Fitting a nanobody to immunity protein Imm1

The site on immunity protein Imm1, from Pseudomonadota, poses a mixed chemical problem. Its strands present many aromatic and aliphatic side chains, while the neighbouring loops are rich in acidic and other polar groups. A binder has to cover the oily surface without leaving polar atoms buried and unpaired. All structures and binding effects described here come from computer prediction, not from experiments.

The target sequence, which may be one domain of the protein: MPHVIQMTLDDRLLDISAPGPWARALDLMQSTSRFELWVSVPDGPSMCMLRNGESAWLMYLREPGDSGFRSVGDTHRPGVEVFTLGNGQVDEYPRAWCIDLAQCLQALVDFRDRNGARPESITWCES

The starting nanobody: DVQLVESGGGLVQPGGSLRLSCAASESISSMFFIAWYRQGPGEQRELVAVINIFGYTKYADSVKGRFTISRDNAKNMVYLLMSNLRPEDTAVYYCNRQFFGPWGQGTQVTVSS

Predicted complex (target, then binder):
Amino acid sequence: MPHVIQMTLDDRLLDISAPGPWARALDLMQSTSRFELWVSVPDGPSMCMLRNGESAWLMYLREPGDSGFRSVGDTHRPGVEVFTLGNGQVDEYPRAWCIDLAQCLQALVDFRDRNGARPESITWCES
Amino acid sequence: DVQLVESGGGLVQPGGSLRLSCAASESISSMFFIAWYRQGPGEQRELVAVINIFGYTKYADSVKGRFTISRDNAKNMVYLLMSNLRPEDTAVYYCNRQFFGPWGQGTQVTVSS
Repeated sequence: MPHVIQMTLDDRLLDISAPGPWARALDLMQSTSRFELWVSVPDGPSMCMLRNGESAWLMYLREPGDSGFRSVGDTHRPGVEVFTLGNGQVDEYPRAWCIDLAQCLQALVDFRDRNGARPESITWCES
Repeated sequence: DVQLVESGGGLVQPGGSLRLSCAASESISSMFFIAWYRQGPGEQRELVAVINIFGYTKYADSVKGRFTISRDNAKNMVYLLMSNLRPEDTAVYYCNRQFFGPWGQGTQVTVSS
């Protein structure tokens, strides 16, 4: 049986159980400039999107506790971007990990549509 | 920055029990995963138990049935209840949110025969 996929934006559980609520969840994600977003299959894969303005990157876990995979962007970009996590914690991550928001959107759609499979449209590096 | 501070370790005989505590300096309600890890002498740090924001848990095979992870978002606490302890459980135990933030100092658990 397919697992129920769950989505949180910071500490807010979003309804993605039907096409209408799903579209609204994606609209909220696109209109929110700063967040820590998770999509997850219970006891299975999960994916995190960190966003700060136009900068975003993805992390994919095959299961709870996995060492995971991170997105690969333009590997020639130097420096770091600052991200604020859902609890207010401020972390820095390489600009080279950051990818387009359109890629992040497609990855979220693919993750949901393929029951948590790692999105193939993203270049990944094992963490 | 958020700090996760471990406590509750100690010296215990085989078969004994301990409850480890992980106190957060800020809210844990948005921490999607929180996990306990351990590192024995000369070993790499390894996952012991993980709990997600919805309460789903996963355990290393070596501790299944003996250890229980729980979280109390209202108190900003995460716990590891350890039962039927064995000498091989001797390690420094750490709590951490996966992939984010630094490691704390940990809390030593010693199970001596």

Residues are numbered sequentially along each chain, not by an antibody scheme. Each trial mutates the parent, the best design so far, and is compared with it. CDR1, CDR2 and CDR3 are the nanobody's binding loops.

Q: What does p.Phe33Ile do in CDR1?

A: It is predicted to weaken binding. Phe33 lies against the target's Trp38, Leu61 and Pro64, whereas isoleucine only grazes Leu61. The binder's Phe32 picks up target Ser46, but a broad ring probably spans this hydrophobic patch better than a short, branched chain. Phe33 stays.

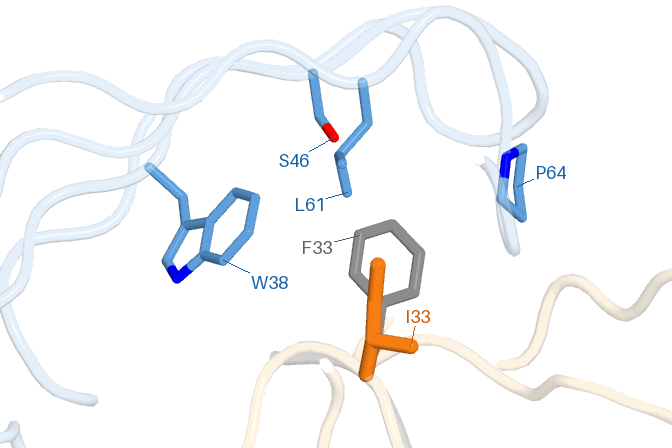
The p.Phe33Ile site with target Trp38, Leu61 and Pro64; close-ups show the old side chain in gray, the new one in orange and target residues in blue. Throughout, dashed lines are the polar contacts of just the one model drawn; the description keeps to bonds found in a majority of the models.

Q: How do p.Gln98Ser and p.Phe100Trp fare together in CDR3?

A: The variant is far less likely to bind, by the model. In the parent, Gln98 hydrogen-bonds to the backbone of target Gly65 and Asp66, and Phe100 sits among target Leu50, Met59, Leu85 and Tyr93. The variant cannot be placed reliably, so its contacts are unknown. Serine may be too short or tryptophan too bulky, and neither is kept.

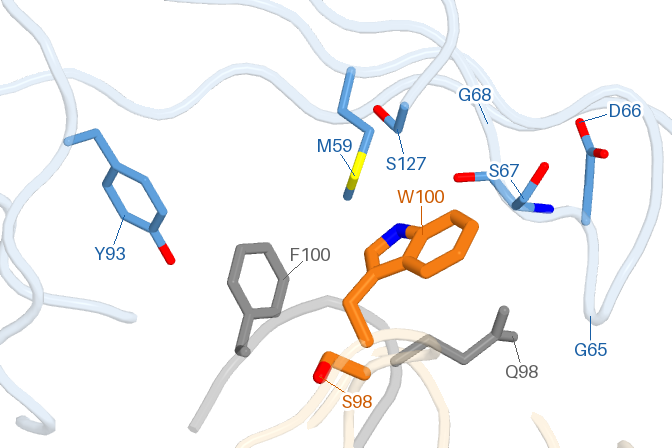
The p.Gln98Ser and p.Phe100Trp variant overlaid on the parent's pose, with target Met59, Gly65, Asp66 and Tyr93.

Q: What comes of p.Met31Phe in CDR1?

A: Predicted affinity is higher. Met31 only brushes the target's Asn87, while phenylalanine rests against it, perhaps because a flat ring suits a flat amide. The binder's Arg97 also gains contact with target Leu85 and gives up its hydrogen bond to Gln89. Phe31 joins the parent.

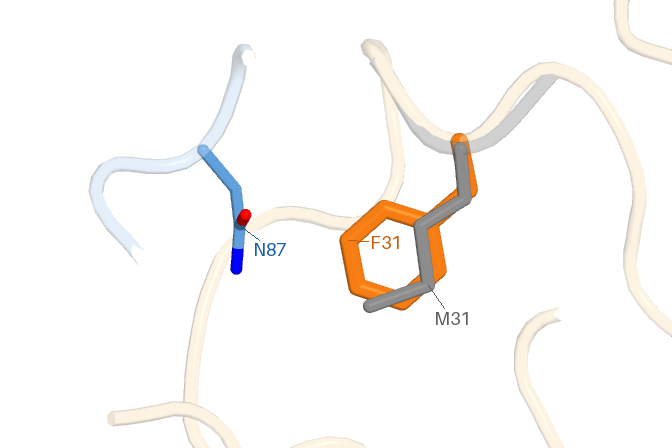
The p.Met31Phe site beside target Asn87.

Q: What happens with p.Phe100Ala in CDR3?

A: The modelled interaction gets much weaker. The parent's ring nestles against target Leu50, Leu85 and Tyr93, and with alanine no dependable binding arrangement emerges. This mutation stands alone, so it points to Phe100 as an anchor whose hydrophobic bulk a methyl group cannot replace. Phe100 is retained.

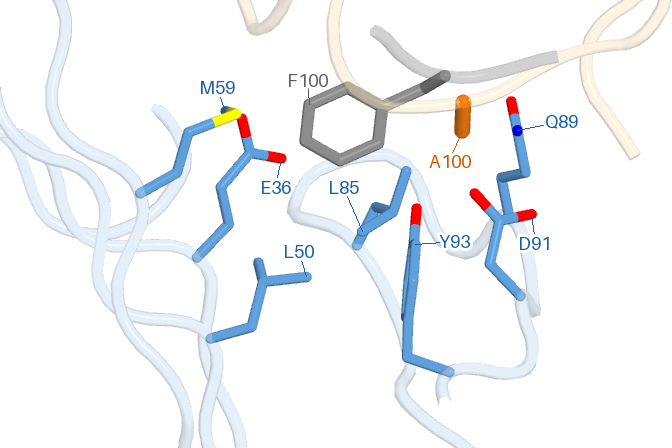
The p.Phe100Ala variant overlaid on the parent's pose, with target Leu50, Met59, Leu85 and Tyr93.

Q: How does p.Ser29Tyr fare in CDR1?

A: It ranks about the same. Serine skims the target's Asp11, and tyrosine only skims Asp10 and Asp11, while the binder's Phe32 loses target Ser40. The larger side chain seems to find little to lean on in this arrangement, and the parent is unchanged.

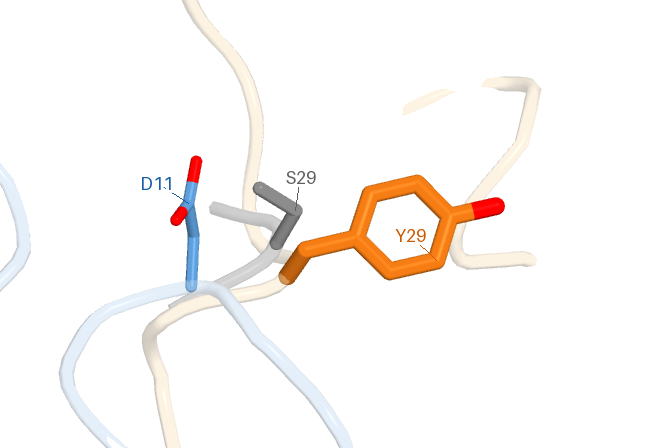
The p.Ser29Tyr site beside target Asp11.

Q: What does p.Phe99His do in CDR3?

A: It is predicted to strengthen binding. Histidine keeps phenylalanine's contacts with target Met59, Leu61 and Ser67 and adds a hydrogen bond to the backbone of Asp66. A ring with polar nitrogens plausibly suits this border between oily strand and exposed loop. The binder's Ser29 also gains a hydrogen bond to target Asp11. His99 is carried forward.

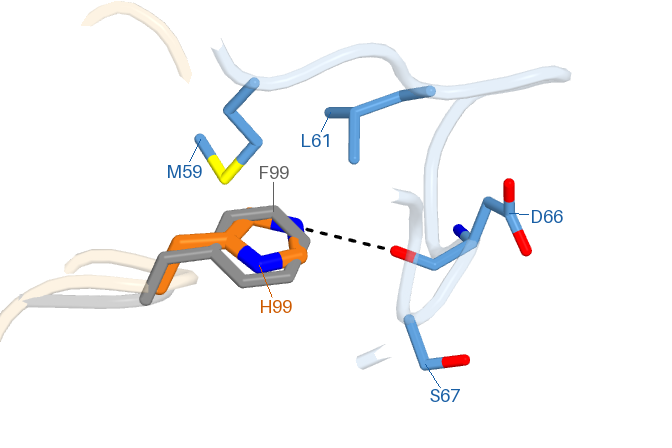
The p.Phe99His site with target Met59, Leu61, Asp66 and Ser67.

Q: What follows from p.Asn52Asp with p.Ile53Val in CDR2?

A: The pair ranks better. Neither position has a lasting contact with the target, before or after, but the binder's Lys58 gains a salt bridge to target Asp43. A subtle adjustment of the loop could be responsible, though the contacts do not show how, or which mutation matters. Both enter the parent.

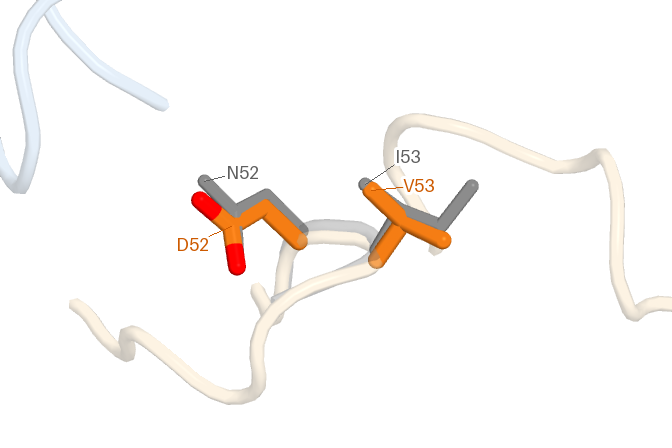
The p.Asn52Asp and p.Ile53Val sites, with no target residue near enough to draw.

Q: What is the effect of p.Glu26Ile in CDR1?

A: Predicted affinity is lower. Glu26 hydrogen-bonds to the target's Asn87, which isoleucine can touch but cannot bond with. The link from binder Ser29 to target Asp11 also disappears. Binder Val2 and Phe100 gain target Gln89 and Met59, respectively, but that packing apparently does not repay the polar losses. Glu26 stays.

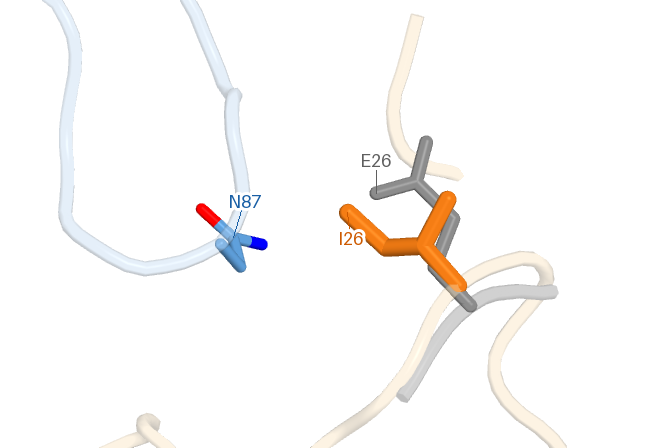
The p.Glu26Ile site beside target Asn87.

Q: What about p.Thr57Ala in CDR2?

A: The modelled interaction is essentially unchanged. Threonine has only a glancing contact with target Asp43, and alanine has no persistent contact, although binder Phe100 gains target Met59. This side chain seems to contribute little. The parent keeps Thr57.

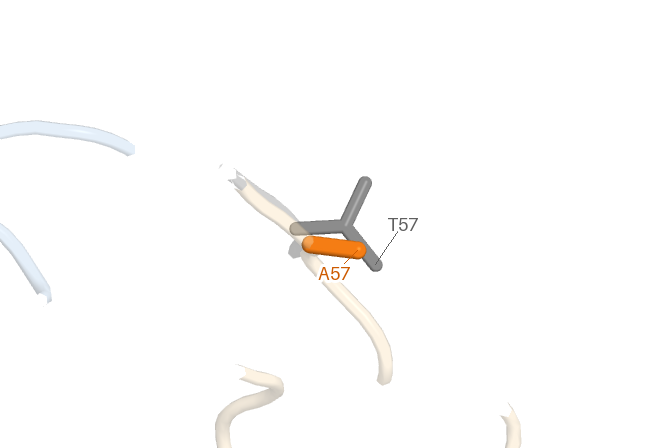
The p.Thr57Ala site, with no target residue near enough to draw.

Q: How does p.Gly101Asn fare in CDR3?

A: It makes little difference to predicted binding. Both residues hydrogen-bond to the target's Gln89 through their own backbone, which probably explains why the added side chain is tolerated without helping. Binder Phe100 again picks up target Met59. Gly101 remains.

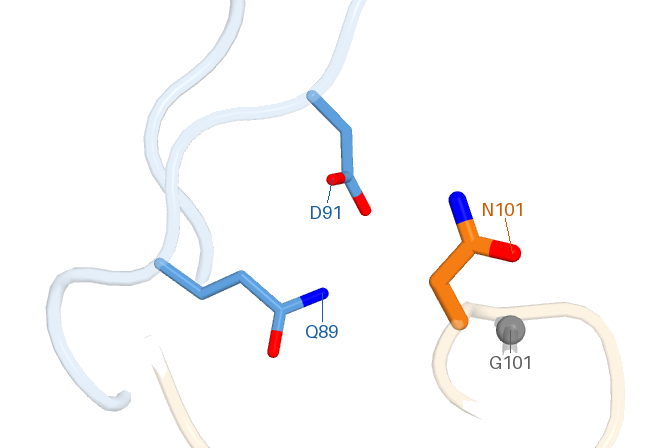
The p.Gly101Asn site with target Gln89 and Asp91.

Q: What does p.Val50Pro do in CDR2?

A: It ranks level with the parent. Proline preserves valine's contact with target Pro64 and also reaches Gly65. The binder's Lys58 gains packing against target Glu63 but loses its salt bridge to Asp43, and binder Gln98 stops resting on Gly65. Gains and losses may cancel, and Val50 stays.

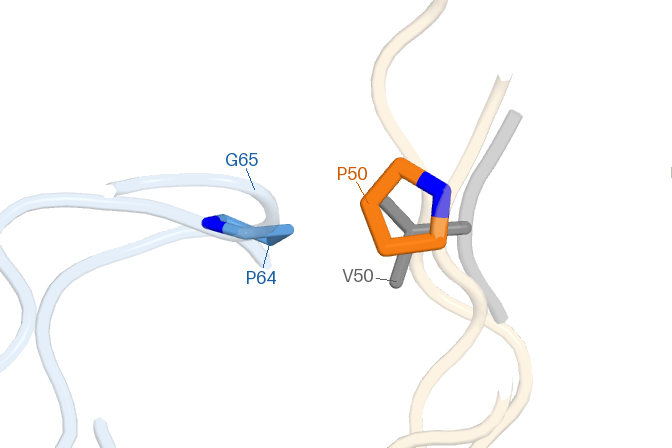
The p.Val50Pro site with target Pro64 and Gly65.

Q: What happens when p.Phe31Gly in CDR1 accompanies p.Gly101Glu in CDR3?

A: Predicted affinity is far lower. Glycine hardly reaches target Asn87, where Phe31 rested, and the binder's Ser30 loses its hold on Asp11, Gly86 and Asn87. Glu101 trades the backbone hydrogen bond to target Gln89 for one to Asp91 and lies against that residue, bringing like charges together. Either a loosened CDR1 or repulsion could be costly, despite added packing by binder Val2 and Phe100. Both mutations are dropped.

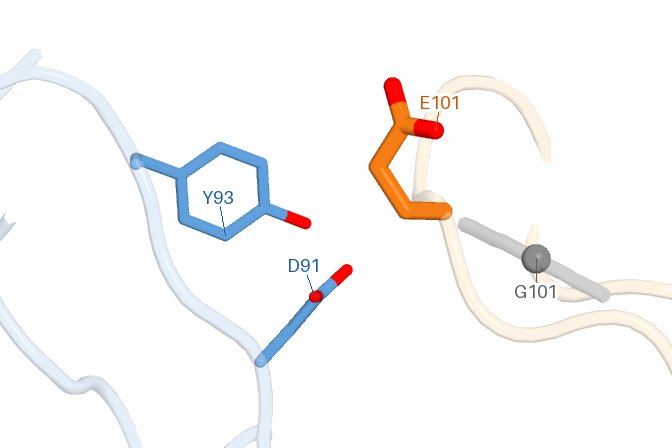
The p.Gly101Glu site with target Asp91 and Tyr93.

Q: How does p.Phe31Gly fare alongside p.Phe32Leu in CDR1?

A: The modelled interaction gets much weaker. Gly31 leaves target Asn87 and only grazes Asp10, Glu36 and Trp38. Leu32 keeps target Trp38 but not Ser40. Binder Ser29 and Gly101 lose their hydrogen bonds to the target, while Val2 settles against its Asn87 to Gln89 stretch. Removing neighbouring rings probably reshapes the loop, though their separate roles are unresolved. The parent stands.

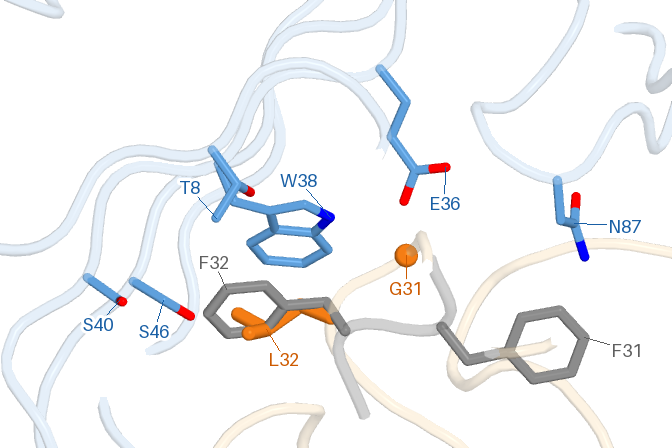
The p.Phe31Gly and p.Phe32Leu sites with target Glu36, Trp38, Ser40 and Asn87.

Q: What comes of p.Tyr56Asp in CDR2 with p.His99Phe in CDR3?

A: The variant is less likely to bind, by the model. Tyr56 covers target Pro42 and Asp43, whereas aspartate just brushes the similarly charged Asp43, and binder Lys58 loses its salt bridge there. Phe99 keeps the packing but forfeits the hydrogen bond to target Asp66, and binder Ser29 loses its bond to Asp11. That reverses the earlier histidine gain, so the aspartate's own cost is uncertain. Neither is adopted.

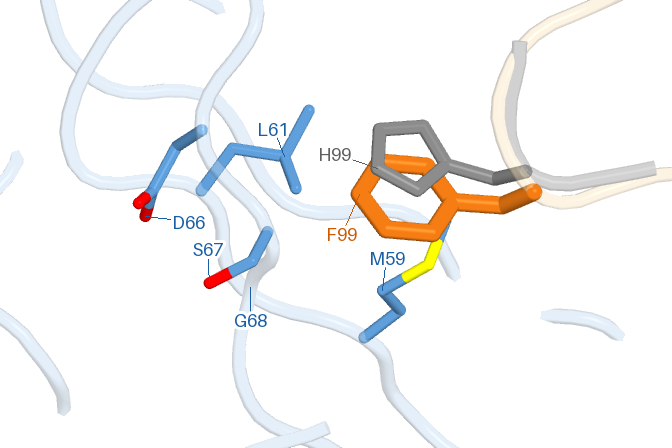
The p.His99Phe site with target Met59, Leu61, Asp66 and Ser67.

Q: What do p.Phe32Arg in CDR1 and p.Phe100Thr in CDR3 do together?

A: They rank far worse. The parent's Phe32 lies on target Trp38 and Ser40, and its Phe100 on Leu50, Leu85 and Tyr93, but the variant has no trustworthy placement. Given the alanine result, shrinking Phe100 could be explanation enough, which leaves the arginine's effect unknown. Both phenylalanines stay.

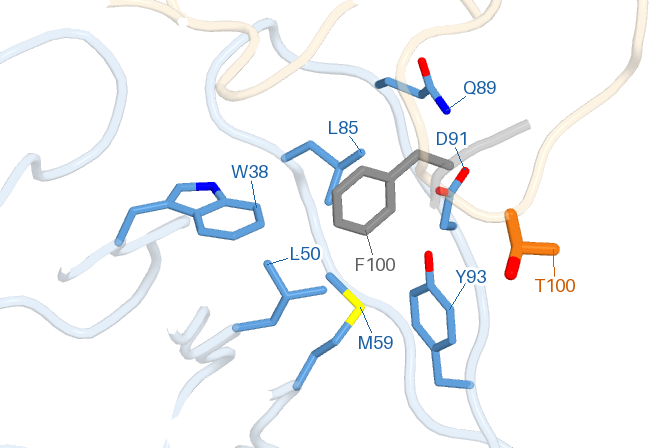
The p.Phe100Thr site overlaid on the parent's pose, with target Leu50, Met59, Leu85 and Tyr93.

Q: What happens when p.Ser29Tyr is paired with p.Ile34Val in CDR1?

A: The modelled interaction gets stronger. Tyr29 replaces serine's hydrogen bond to target Asp11 with packing against Asp11 and Leu13, while position 34 stays clear of the target. In the binder's framework, Asp1 meets target Gly88 and the Val2 backbone hydrogen-bonds to Asn87, as binder Ser30 gives up Asp11, Gly86 and its bond to Asn87. Tyrosine alone was neutral in an earlier parent, so the gain may depend on Val34 or on the mutations adopted since. Both are carried forward.

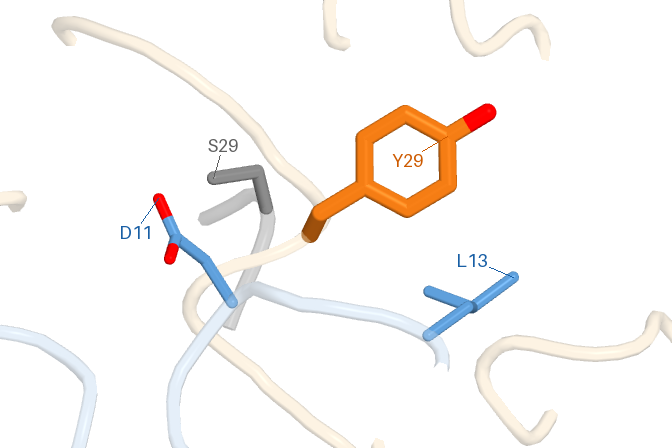
The p.Ser29Tyr site with target Asp11 and Leu13.

Q: How do p.Tyr29Val in CDR1 and p.His99Gly in CDR3 fare?

A: They are predicted to weaken binding sharply. Valine loses target Leu13 and scarcely meets Asp11. Glycine gives up histidine's packing on target Met59 and Leu61 and its hydrogen bond to Asp66. Binder Asp1 and Val2 lose their links to target Gly88 and Asn87, and new contacts from binder Gln98 and Phe100 seem not to compensate. Either missing ring could matter, and the parent keeps both.

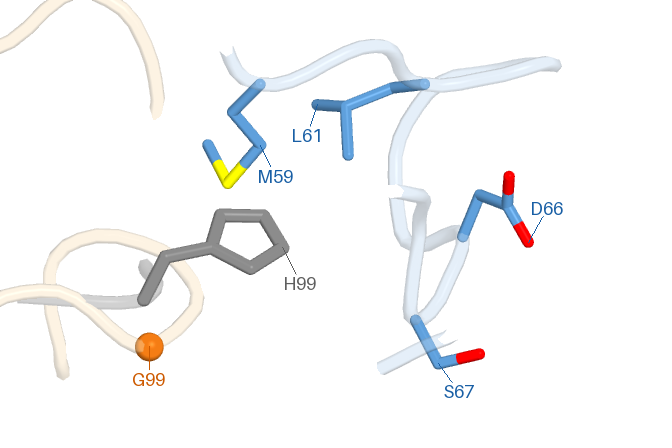
The p.His99Gly site with target Met59, Leu61, Asp66 and Ser67.

Q: What is the effect of p.Ser30Ile in CDR1 with p.Lys58Arg in CDR2?

A: Predicted affinity is about the same. Ile30 extends serine's contact with target Asn87 to Asp10, Asp11 and Gly86. Arg58 keeps lysine's salt bridge to target Glu63 and adds a salt bridge and hydrogen bond to Asp43. However, binder Val2, Tyr29 and Phe32 lose packing on target Asn87, Leu13 and Thr8, respectively, which may offset the gains. Neither mutation is kept.

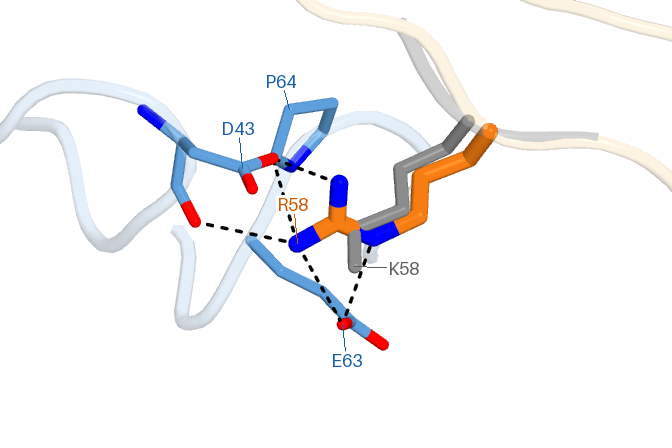
The p.Lys58Arg site with target Asp43, Glu63 and Pro64.

The best design overall carries p.Ser29Tyr, p.Met31Phe, p.Ile34Val, p.Asn52Asp, p.Ile53Val and p.Phe99His. It ranks far better than the start, and its interface is confidently predicted.

Its sequence: DVQLVESGGGLVQPGGSLRLSCAASESIYSFFFVAWYRQGPGEQRELVAVIDVFGYTKYADSVKGRFTISRDNAKNMVYLLMSNLRPEDTAVYYCNRQHFGPWGQGTQVTVSS

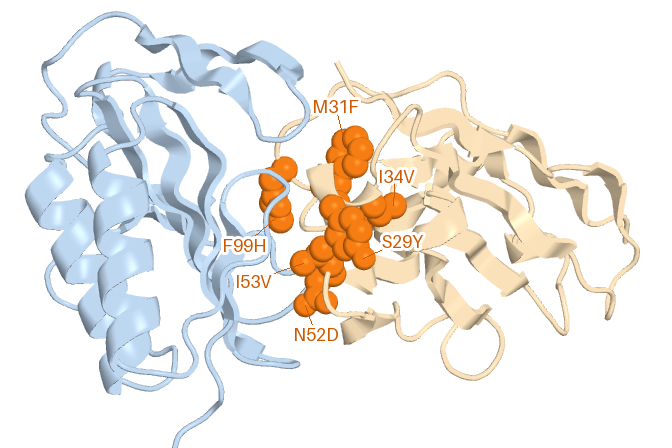
The final complex, with the target pale blue, the binder pale orange and side chains that differ from the start as orange spheres.

Against this target, the predictions favor aromatic cover for the strands. The binder's Phe100 sits among target Cys48, Leu50, Trp57, Met59, Leu85 and Tyr93, and its Phe33 spans Trp38, Leu61 and Pro64. Binder Phe32 and Phe54 cover more of the strand surface, although neither was mutated alone.

At the loops, the predictions favor rings and polar partners. Binder His99 packs while bonding to the backbone of target Asp66, Phe31 lies on Asn87, and Tyr29, in the final setting, reaches Asp11 and Leu13. Binder position 26 does better with glutamate than isoleucine. Binder Arg97 and Lys58 supply positive charge to target Glu36 and Glu63.

The predictions argue against shrinking Phe100 or Phe33. With less certainty, because these mutations came in pairs, they also discourage tryptophan at binder position 100, glycine at 31 or 99, and acids facing target Asp43 or Asp91.